# Mutating a minibinder against the FCP1 homology domain of TIM50

The binder covered a mixed surface on the FCP1 homology domain of Kluyveromyces lactis TIM50, a subunit of the mitochondrial inner membrane import translocase. Strands bearing two tryptophans lay beside a patch of tyrosines and methionine, with acidic residues and lysines around them. Every structure and binding outcome described here was computed rather than measured.

Target sequence: PYQRPLTLVLSLEDLLVHSEWTQQSGWRTAKRPGVDYFLGYLSQYYEIVLFSSNYMMYAEKIAEKLDPIHAFITYNLFKEHCLYKDGVHIKDLSKLNRDLGKVLIIDTDENSFKLQPENAIYLEPWDGKADDRLLRLIPFLEYL

Starting binder, 64 residues: QRSSKPKSKLERLLEPHLEELLRNPGSGSSAASRGSYGKNTLKVPFTIEEAEALLARIRADRAQ

Co-folded model of the target and the binder:
Amino acid sequence: PYQRPLTLVLSLEDLLVHSEWTQQSGWRTAKRPGVDYFLGYLSQYYEIVLFSSNYMMYAEKIAEKLDPIHAFITYNLFKEHCLYKDGVHIKDLSKLNRDLGKVLIIDTDENSFKLQPENAIYLEPWDGKADDRLLRLIPFLEYL
Amino acid sequence: QRSSKPKSKLERLLEPHLEELLRNPGSGSSAASRGSYGKNTLKVPFTIEEAEALLARIRADRAQ
């Protein structure tokens, strides 16, 4: 048997989805190209945890749309699970009850992972335009 | 030079949306469906009760 998979902690906004609001167009949320394949494929190798710094009432709706069959994302964490310190929200990985040597976080806000930067992969925030950045991450995550 | 807390991305995007929904309850669905949806666009509907609760939570958190 192989070893237990790593835990992959994923941010939500501007990593997997991008949201805009205008009075004329209303609220619009786009899925990043490749996100369905990304989640479905990596869930076979990682325990996936969605960790949003957004409120549950917002982020839960997005999580349901990303994983409607509840098959890929193990559980969600929200703003209330962040540490608020020095004006920023921190996703403190020490609170996950996991071996930190087996936890990765991917985030677009460097403040989110400042307590465990050695566990983090930073990506620039997605701007809503078509790209293949998630798909290009897969070989890197397989190598780990 | 310092404001008390900068608005988060959540507050910059959600707060005006929720305020518009509460001002125009019927238009939330209509306004959100104006313009065409792309294949990768998600609908993120809020009921009036959800909008009230979330807006109150955002405002309470900022006041601390």
């Amino acid at each position: 048997p192989y070893q237990r998979p790593l835990t992959l902690v994923l941010s939500l906004e501007d990593l997997l989805v991008h949201s805009e609001w205008t009075q004329q167009s209303g609220w619009r949320t786009a899925k990043r190209p490749g996100v369905d394949y990304f989640l479905g494929y990596l869930s076979q190798y990682y325990e996936i945890v969605l960790f949003s710094s957004n409120y549950m009432m917002y982020a839960e709706k997005i999580a349901e749309k990303l994983d409607p069959i509840h098959a890929f994302i193990t559980y969600n964490l929200f703003k209330e699970h962040c540490l608020y310190k020095d004006g920023v929200h921190i996703k403190d990985l020490s609170k996950l009850n996991r071996d930190l040597g087996k936890v990765l976080i991917i985030d677009t806000d460097e403040n989110s992972f400042k307590l465990q930067p050695e566990n983090a992969i930073y990506l620039e925030p997605w701007d809503g335009k078509a790209d293949d950045r998630l798909l290009r991450l897969i070989p890197f995550l397989e190598y780990l | 030079q310092r404001s008390s807390k900068p608005k988060s991305k959540l507050e910059r995007l959600l707060e005006p949306h929720l305020e518009e929904l509460l001002r125009n309850p019927g238009s939330g669905s209509s306004a959100a469906s104006r313009g065409s949806y792309g294949k990768n666009t998600l609908k993120v509907p809020f009921t009036i009760e959800e909008a009230e609760a979330l807006l109150a939570r955002i405002r309470a958190d900022r006041a601390q």

The binder's first helix lay against target Trp21, Trp27 and Tyr58. A long loop followed, pairing its backbone with target Thr29 and Lys31, and the second helix covered target Tyr55 and Met57. At each step a script mutated the template, meaning the best design so far.

## Step 1: K5R and L13D

Binder Lys5, ahead of the first helix, rested on target Tyr84, and Leu13, within that helix, on target Trp27. The calculation had no clear preference, and the template stayed.

Arg5 kept the Tyr84 contact and hydrogen-bonded to target Tyr55, but approached the like charge of target Lys79. Asp13 lay against both tryptophans, while binder His17 lost its hydrogen bond to target Trp21. Gains and losses may have cancelled.

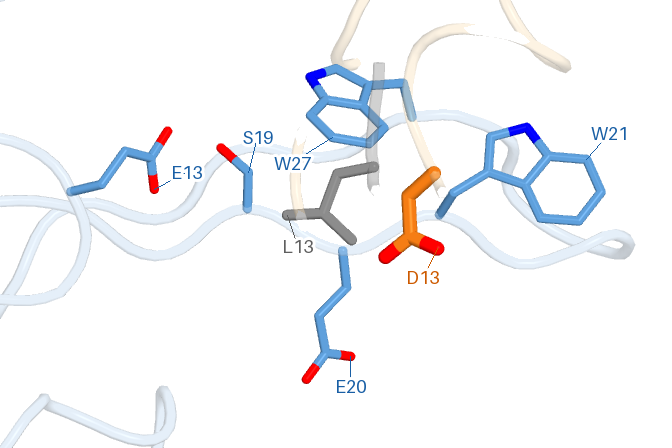
L13D, with the old side chain gray, the new one orange, and target residues including Glu20, Trp21 and Trp27 blue. The close-ups each come from a single predicted structure, whose polar contacts are dashed; the text follows the consensus of the predictions, so the two can differ.

## Step 2: G35W

Gly35, in the binder's long loop, only grazed target Arg28. The mutant was predicted to bind more weakly and was dropped.

It could not be placed reliably on the target. Perhaps the loop needed glycine's flexibility or lacked room for an indole.

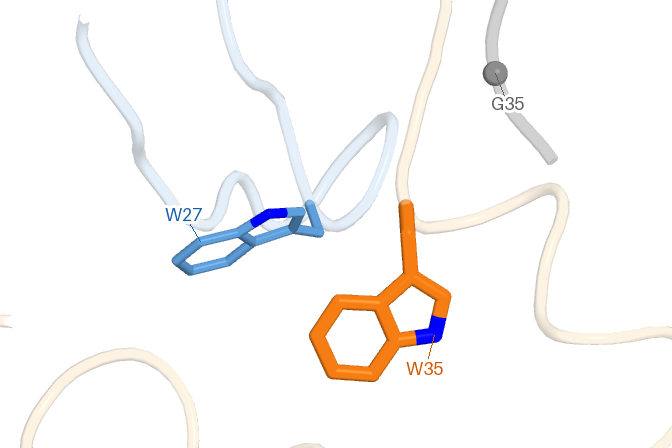
G35W near target Trp27, with the old binder superimposed on the new pose.

## Step 3: A53F

Ala53, in the binder's second helix, sat against target Met57. Phenylalanine was disfavored by the calculation, so alanine remained.

No dependable arrangement emerged, but a ring replacing a closely packed methyl group could plausibly push the helix away.

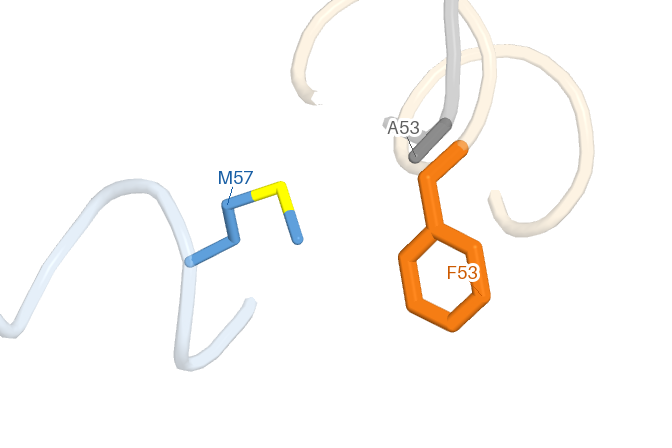
A53F beside target Met57.

## Step 4: K5R, S27M and Y37P

Binder Lys5 touched target Tyr84; in the long loop, Ser27 had no lasting partner and Tyr37 brushed target Arg28. Predicted binding weakened, and none of the mutations was kept.

The binder's position was too uncertain to explain why. K5R had been tolerated in step 1, which cast some suspicion on the loop mutations without isolating either.

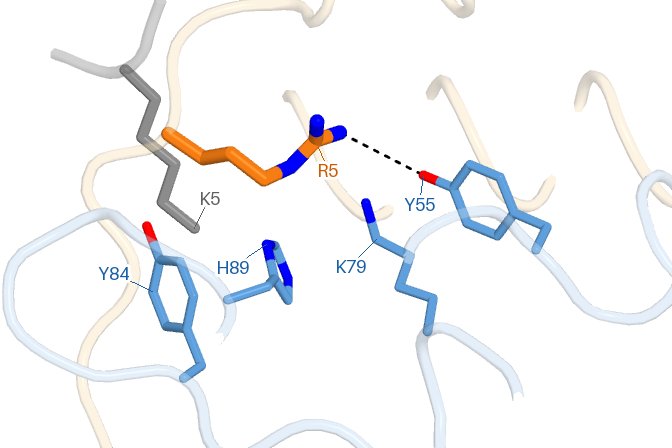
K5R with target Tyr55, Lys79, Tyr84 and His89.

## Step 5: H17Y, L42Y and F46Q

Binder His17, in the first helix, touched both tryptophans and hydrogen-bonded to target Trp21. In the loop, Leu42 lay against target Thr29, Lys31 and Lys65, and Phe46 against target Tyr58 and Lys61. The calculation disfavored the combination, leaving the template unchanged.

There was no trustworthy placement to inspect. Crowding by either tyrosine, or loss of phenylalanine's nonpolar face, could have been responsible.

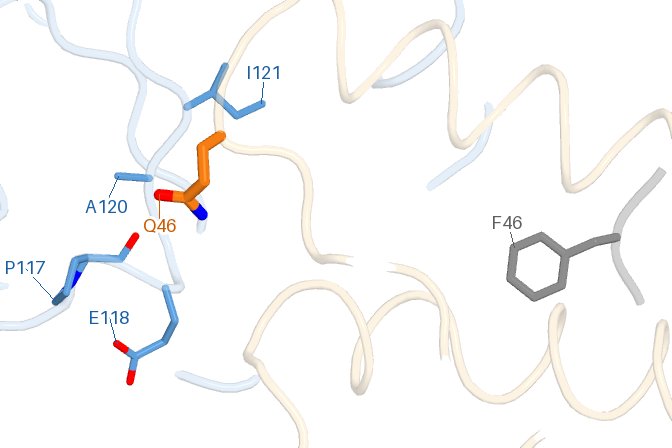
F46Q with target Pro117, Glu118, Ala120 and Ile121, the old binder overlaid on the new pose.

## Step 6: A32N, V44M and D61K

In the binder's loop, Ala32 skimmed target Ser25 and Arg28, while Val44 nestled among target Tyr58, Lys61 and Ile62. Asp61, in the second helix, hydrogen-bonded to target Tyr55. This variant was predicted to bind far more weakly and was discarded.

Its docking was unresolved. A longer side chain at 44 and charge reversal at 61 were both plausible causes.

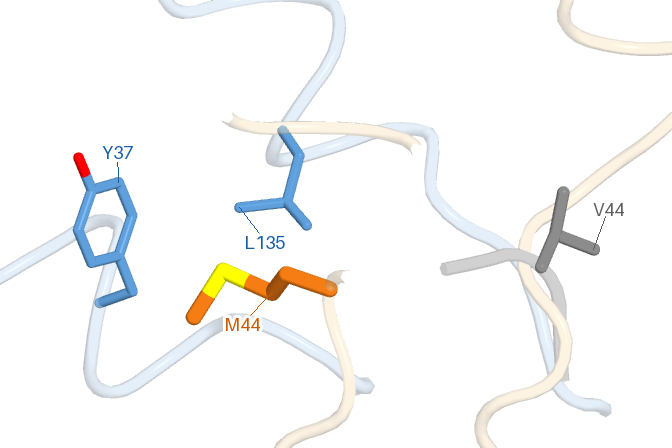
V44M with target Tyr37 and Leu135, the old binder overlaid on the new pose.

## Step 7: D61A

Binder Asp61 both leaned on target Tyr55 and hydrogen-bonded to it. Alanine was strongly disfavored by the calculation, and the template kept aspartate.

Although the mutant had no reliable placement, this single mutation suggested that the carboxylate helped anchor the second helix. Its loss might also have sufficed to explain step 6.

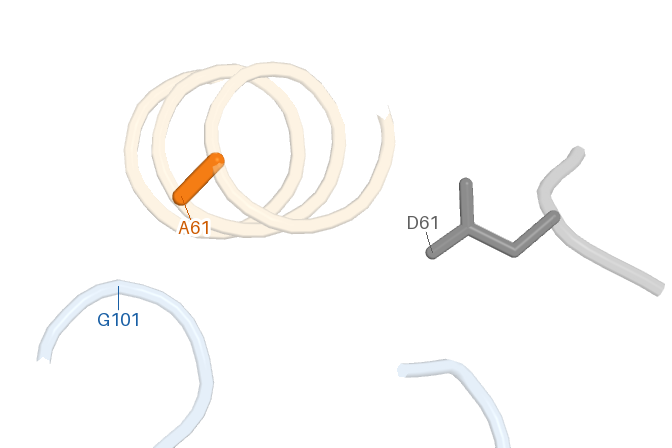
D61A with target Gly101, the old binder superimposed on the new pose.

## Step 8: K9R and P45E

Lys9, in the binder's first helix, formed a salt bridge with target Asp14, and the backbone of loop residue Pro45 hydrogen-bonded to target Lys61. The double mutant was predicted to bind far more tightly and became the template.

Arg9 bridged target Asp14 and Glu20 and hydrogen-bonded to the backbone of target Ser19. Binder Leu13 also reached target Glu20, while Glu45 preserved the backbone bond. Arginine's broad guanidinium group probably suited this acidic patch, although the two mutations were never separated.

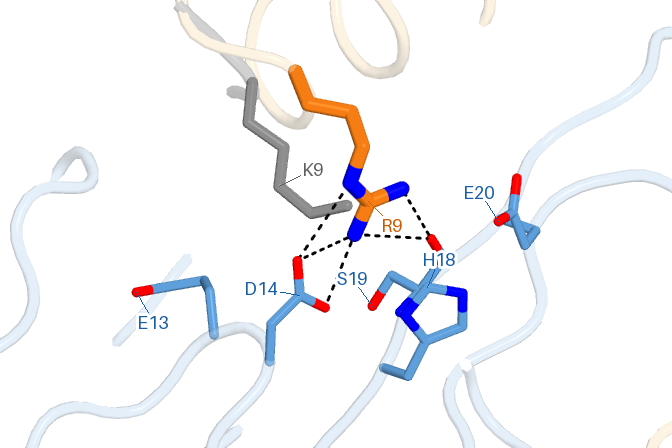
K9R among target Glu13, Asp14, His18, Ser19 and Glu20.

## Step 9: L42I

Binder Leu42 paired its backbone with target Thr29 and set its side chain against that residue, Lys31 and Lys65. The calculation slightly favored isoleucine, which was carried forward.

Ile42 retained those contacts and added target Leu66. Its beta branch may have suited the extended backbone and filled the recess a little better.

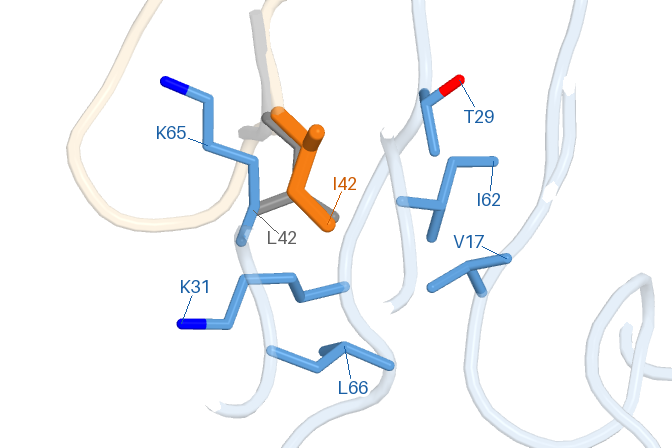
L42I among target Val17, Thr29, Lys31, Ile62, Lys65 and Leu66.

## Step 10: E20N and S36E

The binder's own Glu20, in the first helix, made glancing contact with target Trp21 and Gln23, as loop residue Ser36 did with target Ser25 and Arg28. Predicted binding was essentially unchanged, so the template stood.

Asn20 found no stable partner. Binder Glu36 and Tyr37 gained hydrogen bonds around target Ser25, but binder Arg57 lost a salt bridge to target Glu80. New bonds at an exposed edge may have offered little over water.

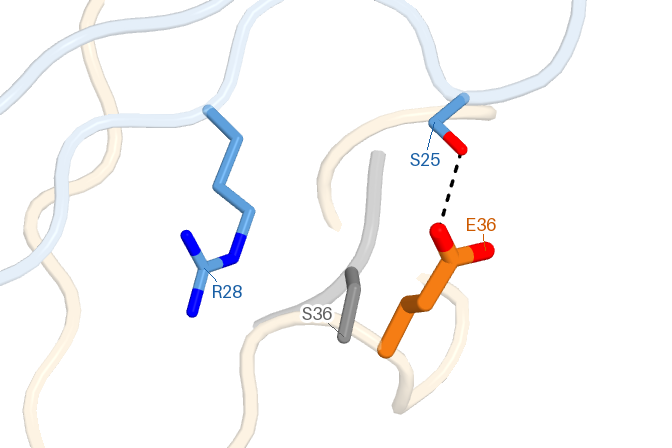
S36E beside target Ser25 and Arg28.

## Step 11: K5R, H17M and R62A

In this template, binder Lys5 had no persistent target contact, nor did Arg62 in the second helix. His17 still touched both tryptophans and hydrogen-bonded to target Trp21. Slightly tighter binding was predicted, and all three mutations entered the template.

Arg5 rested on target Tyr84, Ala62 stayed clear of the target, and binder Asp61 lost a salt bridge to target Lys79. Met17 touched both tryptophans without the hydrogen bond. A flexible thioether can suit indole faces, but no single mutation could be credited.

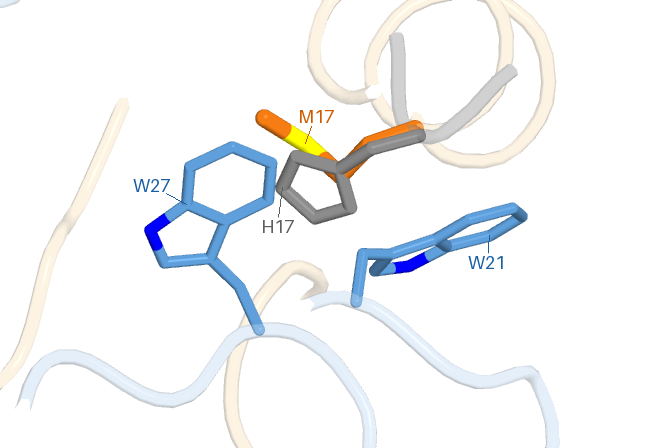
H17M against target Trp21 and Trp27.

## Step 12: Y37P and R57L

Binder Tyr37 now just reached target Trp27, while Arg57, in the second helix, lay along target Tyr55 and paired with target Glu80. The calculation rated the variant about level with the template, and it was not adopted.

Pro37 had no consistent contact. Leu57 kept the Tyr55 packing without the salt bridge, and binder Arg5 gained a hydrogen bond to target Tyr84. Either the bridge mattered little or changes elsewhere compensated.

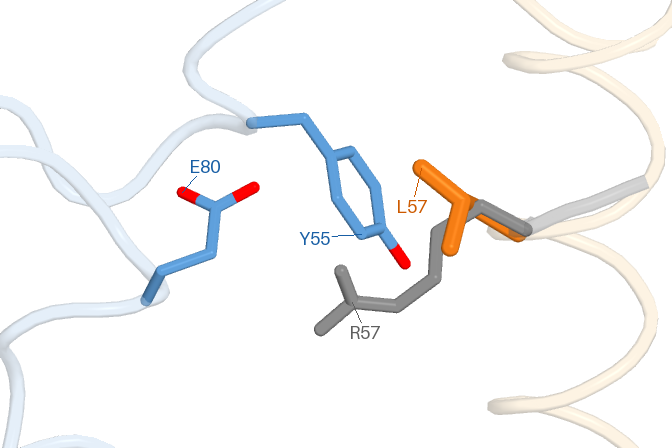
R57L with target Tyr55 and Glu80.

## Step 13: N40W and R57M

Binder loop residue Asn40 shared a backbone hydrogen bond with target Lys31, and Arg57 engaged target Tyr55 and Glu80. Predicted binding hardly moved, and the template was retained.

Trp40 exchanged that bond for packing across target His18, Glu20 and Arg28 through Ala30. The new methionine touched target Tyr55 and Met57, while binder Arg9 lost its bridge to target Glu20. Added packing apparently balanced the lost polar interactions.

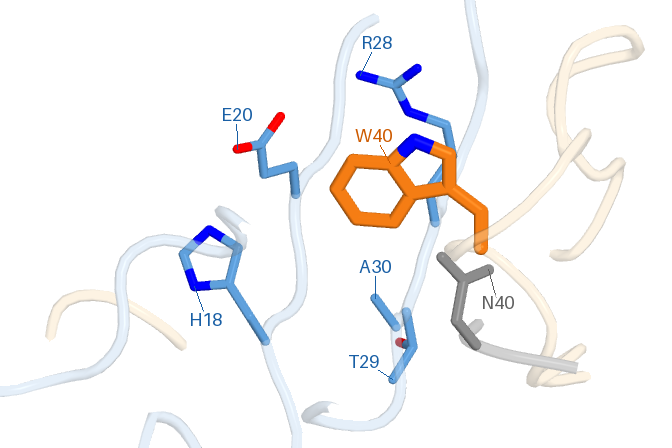
N40W with target His18, Glu20, Arg28, Thr29 and Ala30, the old binder overlaid on the new pose.

## Step 14: P16V and S33I

Pro16, in the binder's first helix, sat on target Trp21, and loop residue Ser33 hydrogen-bonded to the backbone of target Trp27. The pair was heavily disfavored by the calculation and set aside.

Val16 still met Trp21, and Ile33 lay against target Trp27, Arg28 and Thr29. However, binder Arg9 lost its bonds to target Ser19 and Glu20, and Arg5 left target Tyr84. Removing the serine hydroxyl or the proline's constraint may have shifted the binder.

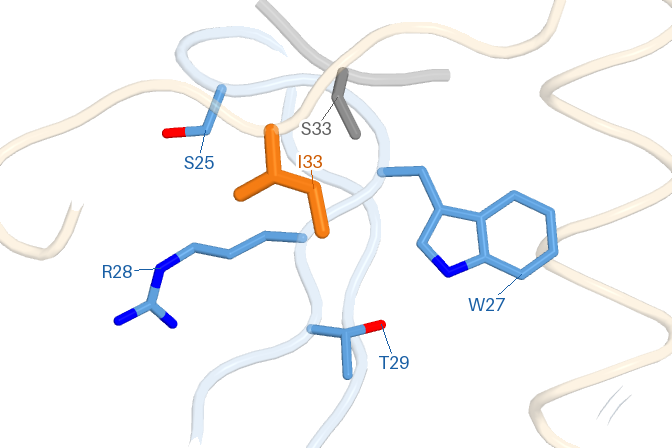
S33I with target Ser25, Trp27, Arg28 and Thr29, the old binder superimposed on the new pose.

## Step 15: P16V, S33I and T41E

Binder Pro16 and Ser33 contacted target Trp21 and Trp27 as before, and loop residue Thr41 lightly touched target Thr29 through Lys31. Much weaker binding was predicted, and the template stayed.

Val16 remained on Trp21, Ile33 met target Gly26, and Glu41 formed a salt bridge with target Arg28. Binder Arg9 lost its bridges to target Asp14 and Glu20. The new ion pair seemingly could not offset the two mutations shared with step 14.

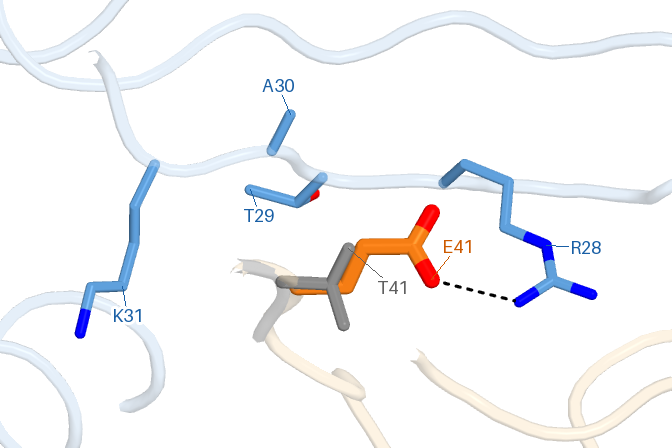
T41E beside target Arg28, Thr29, Ala30 and Lys31.

## The resulting design

The best design came from step 11 and carried K5R, K9R, H17M, L42I, P45E and R62A. It was predicted to bind far more tightly than the starting binder, with moderate confidence in the modelled interface.

Final sequence: QRSSRPKSRLERLLEPMLEELLRNPGSGSSAASRGSYGKNTIKVEFTIEEAEALLARIRADAAQ

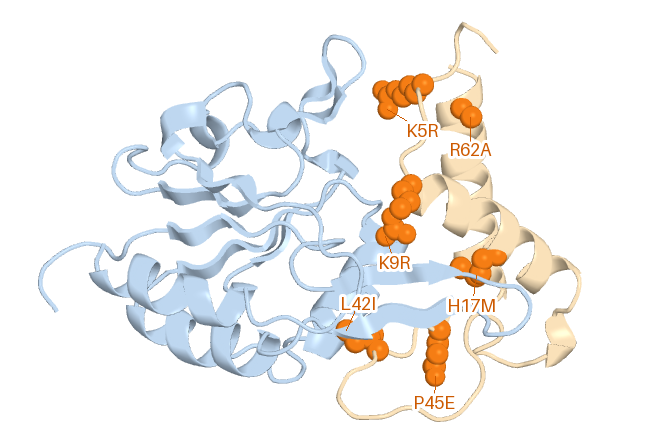
The whole final complex, with the target pale blue, the binder pale orange and side chains that differ from the start as orange spheres.

## What the predictions favored

The largest gain paired binder Arg9, facing target Glu13, Asp14 and Glu20, with Glu45. Nonpolar side chains at binder positions 10, 13, 14, 16 and 17 covered target Trp21, Trp27 and Tyr58, although aspartate at 13 was tolerated alongside K5R.

In the loop, the predictions slightly preferred isoleucine to leucine at 42, beside the backbone pairing with target Thr29 and Lys31, while Val44 and Phe46 covered target Tyr58. In the second helix, they favored a small residue at 53 against target Met57 and aspartate at 61 against target Tyr55. Binder position 57 accepted arginine, leucine or methionine in the combinations tried.

The predictions argued against bulky aromatics at 35 or 53, against removing the carboxylate at 61, and against combining P16V with S33I. Extra loop contacts brought no predicted benefit when Arg9 lost part of its network.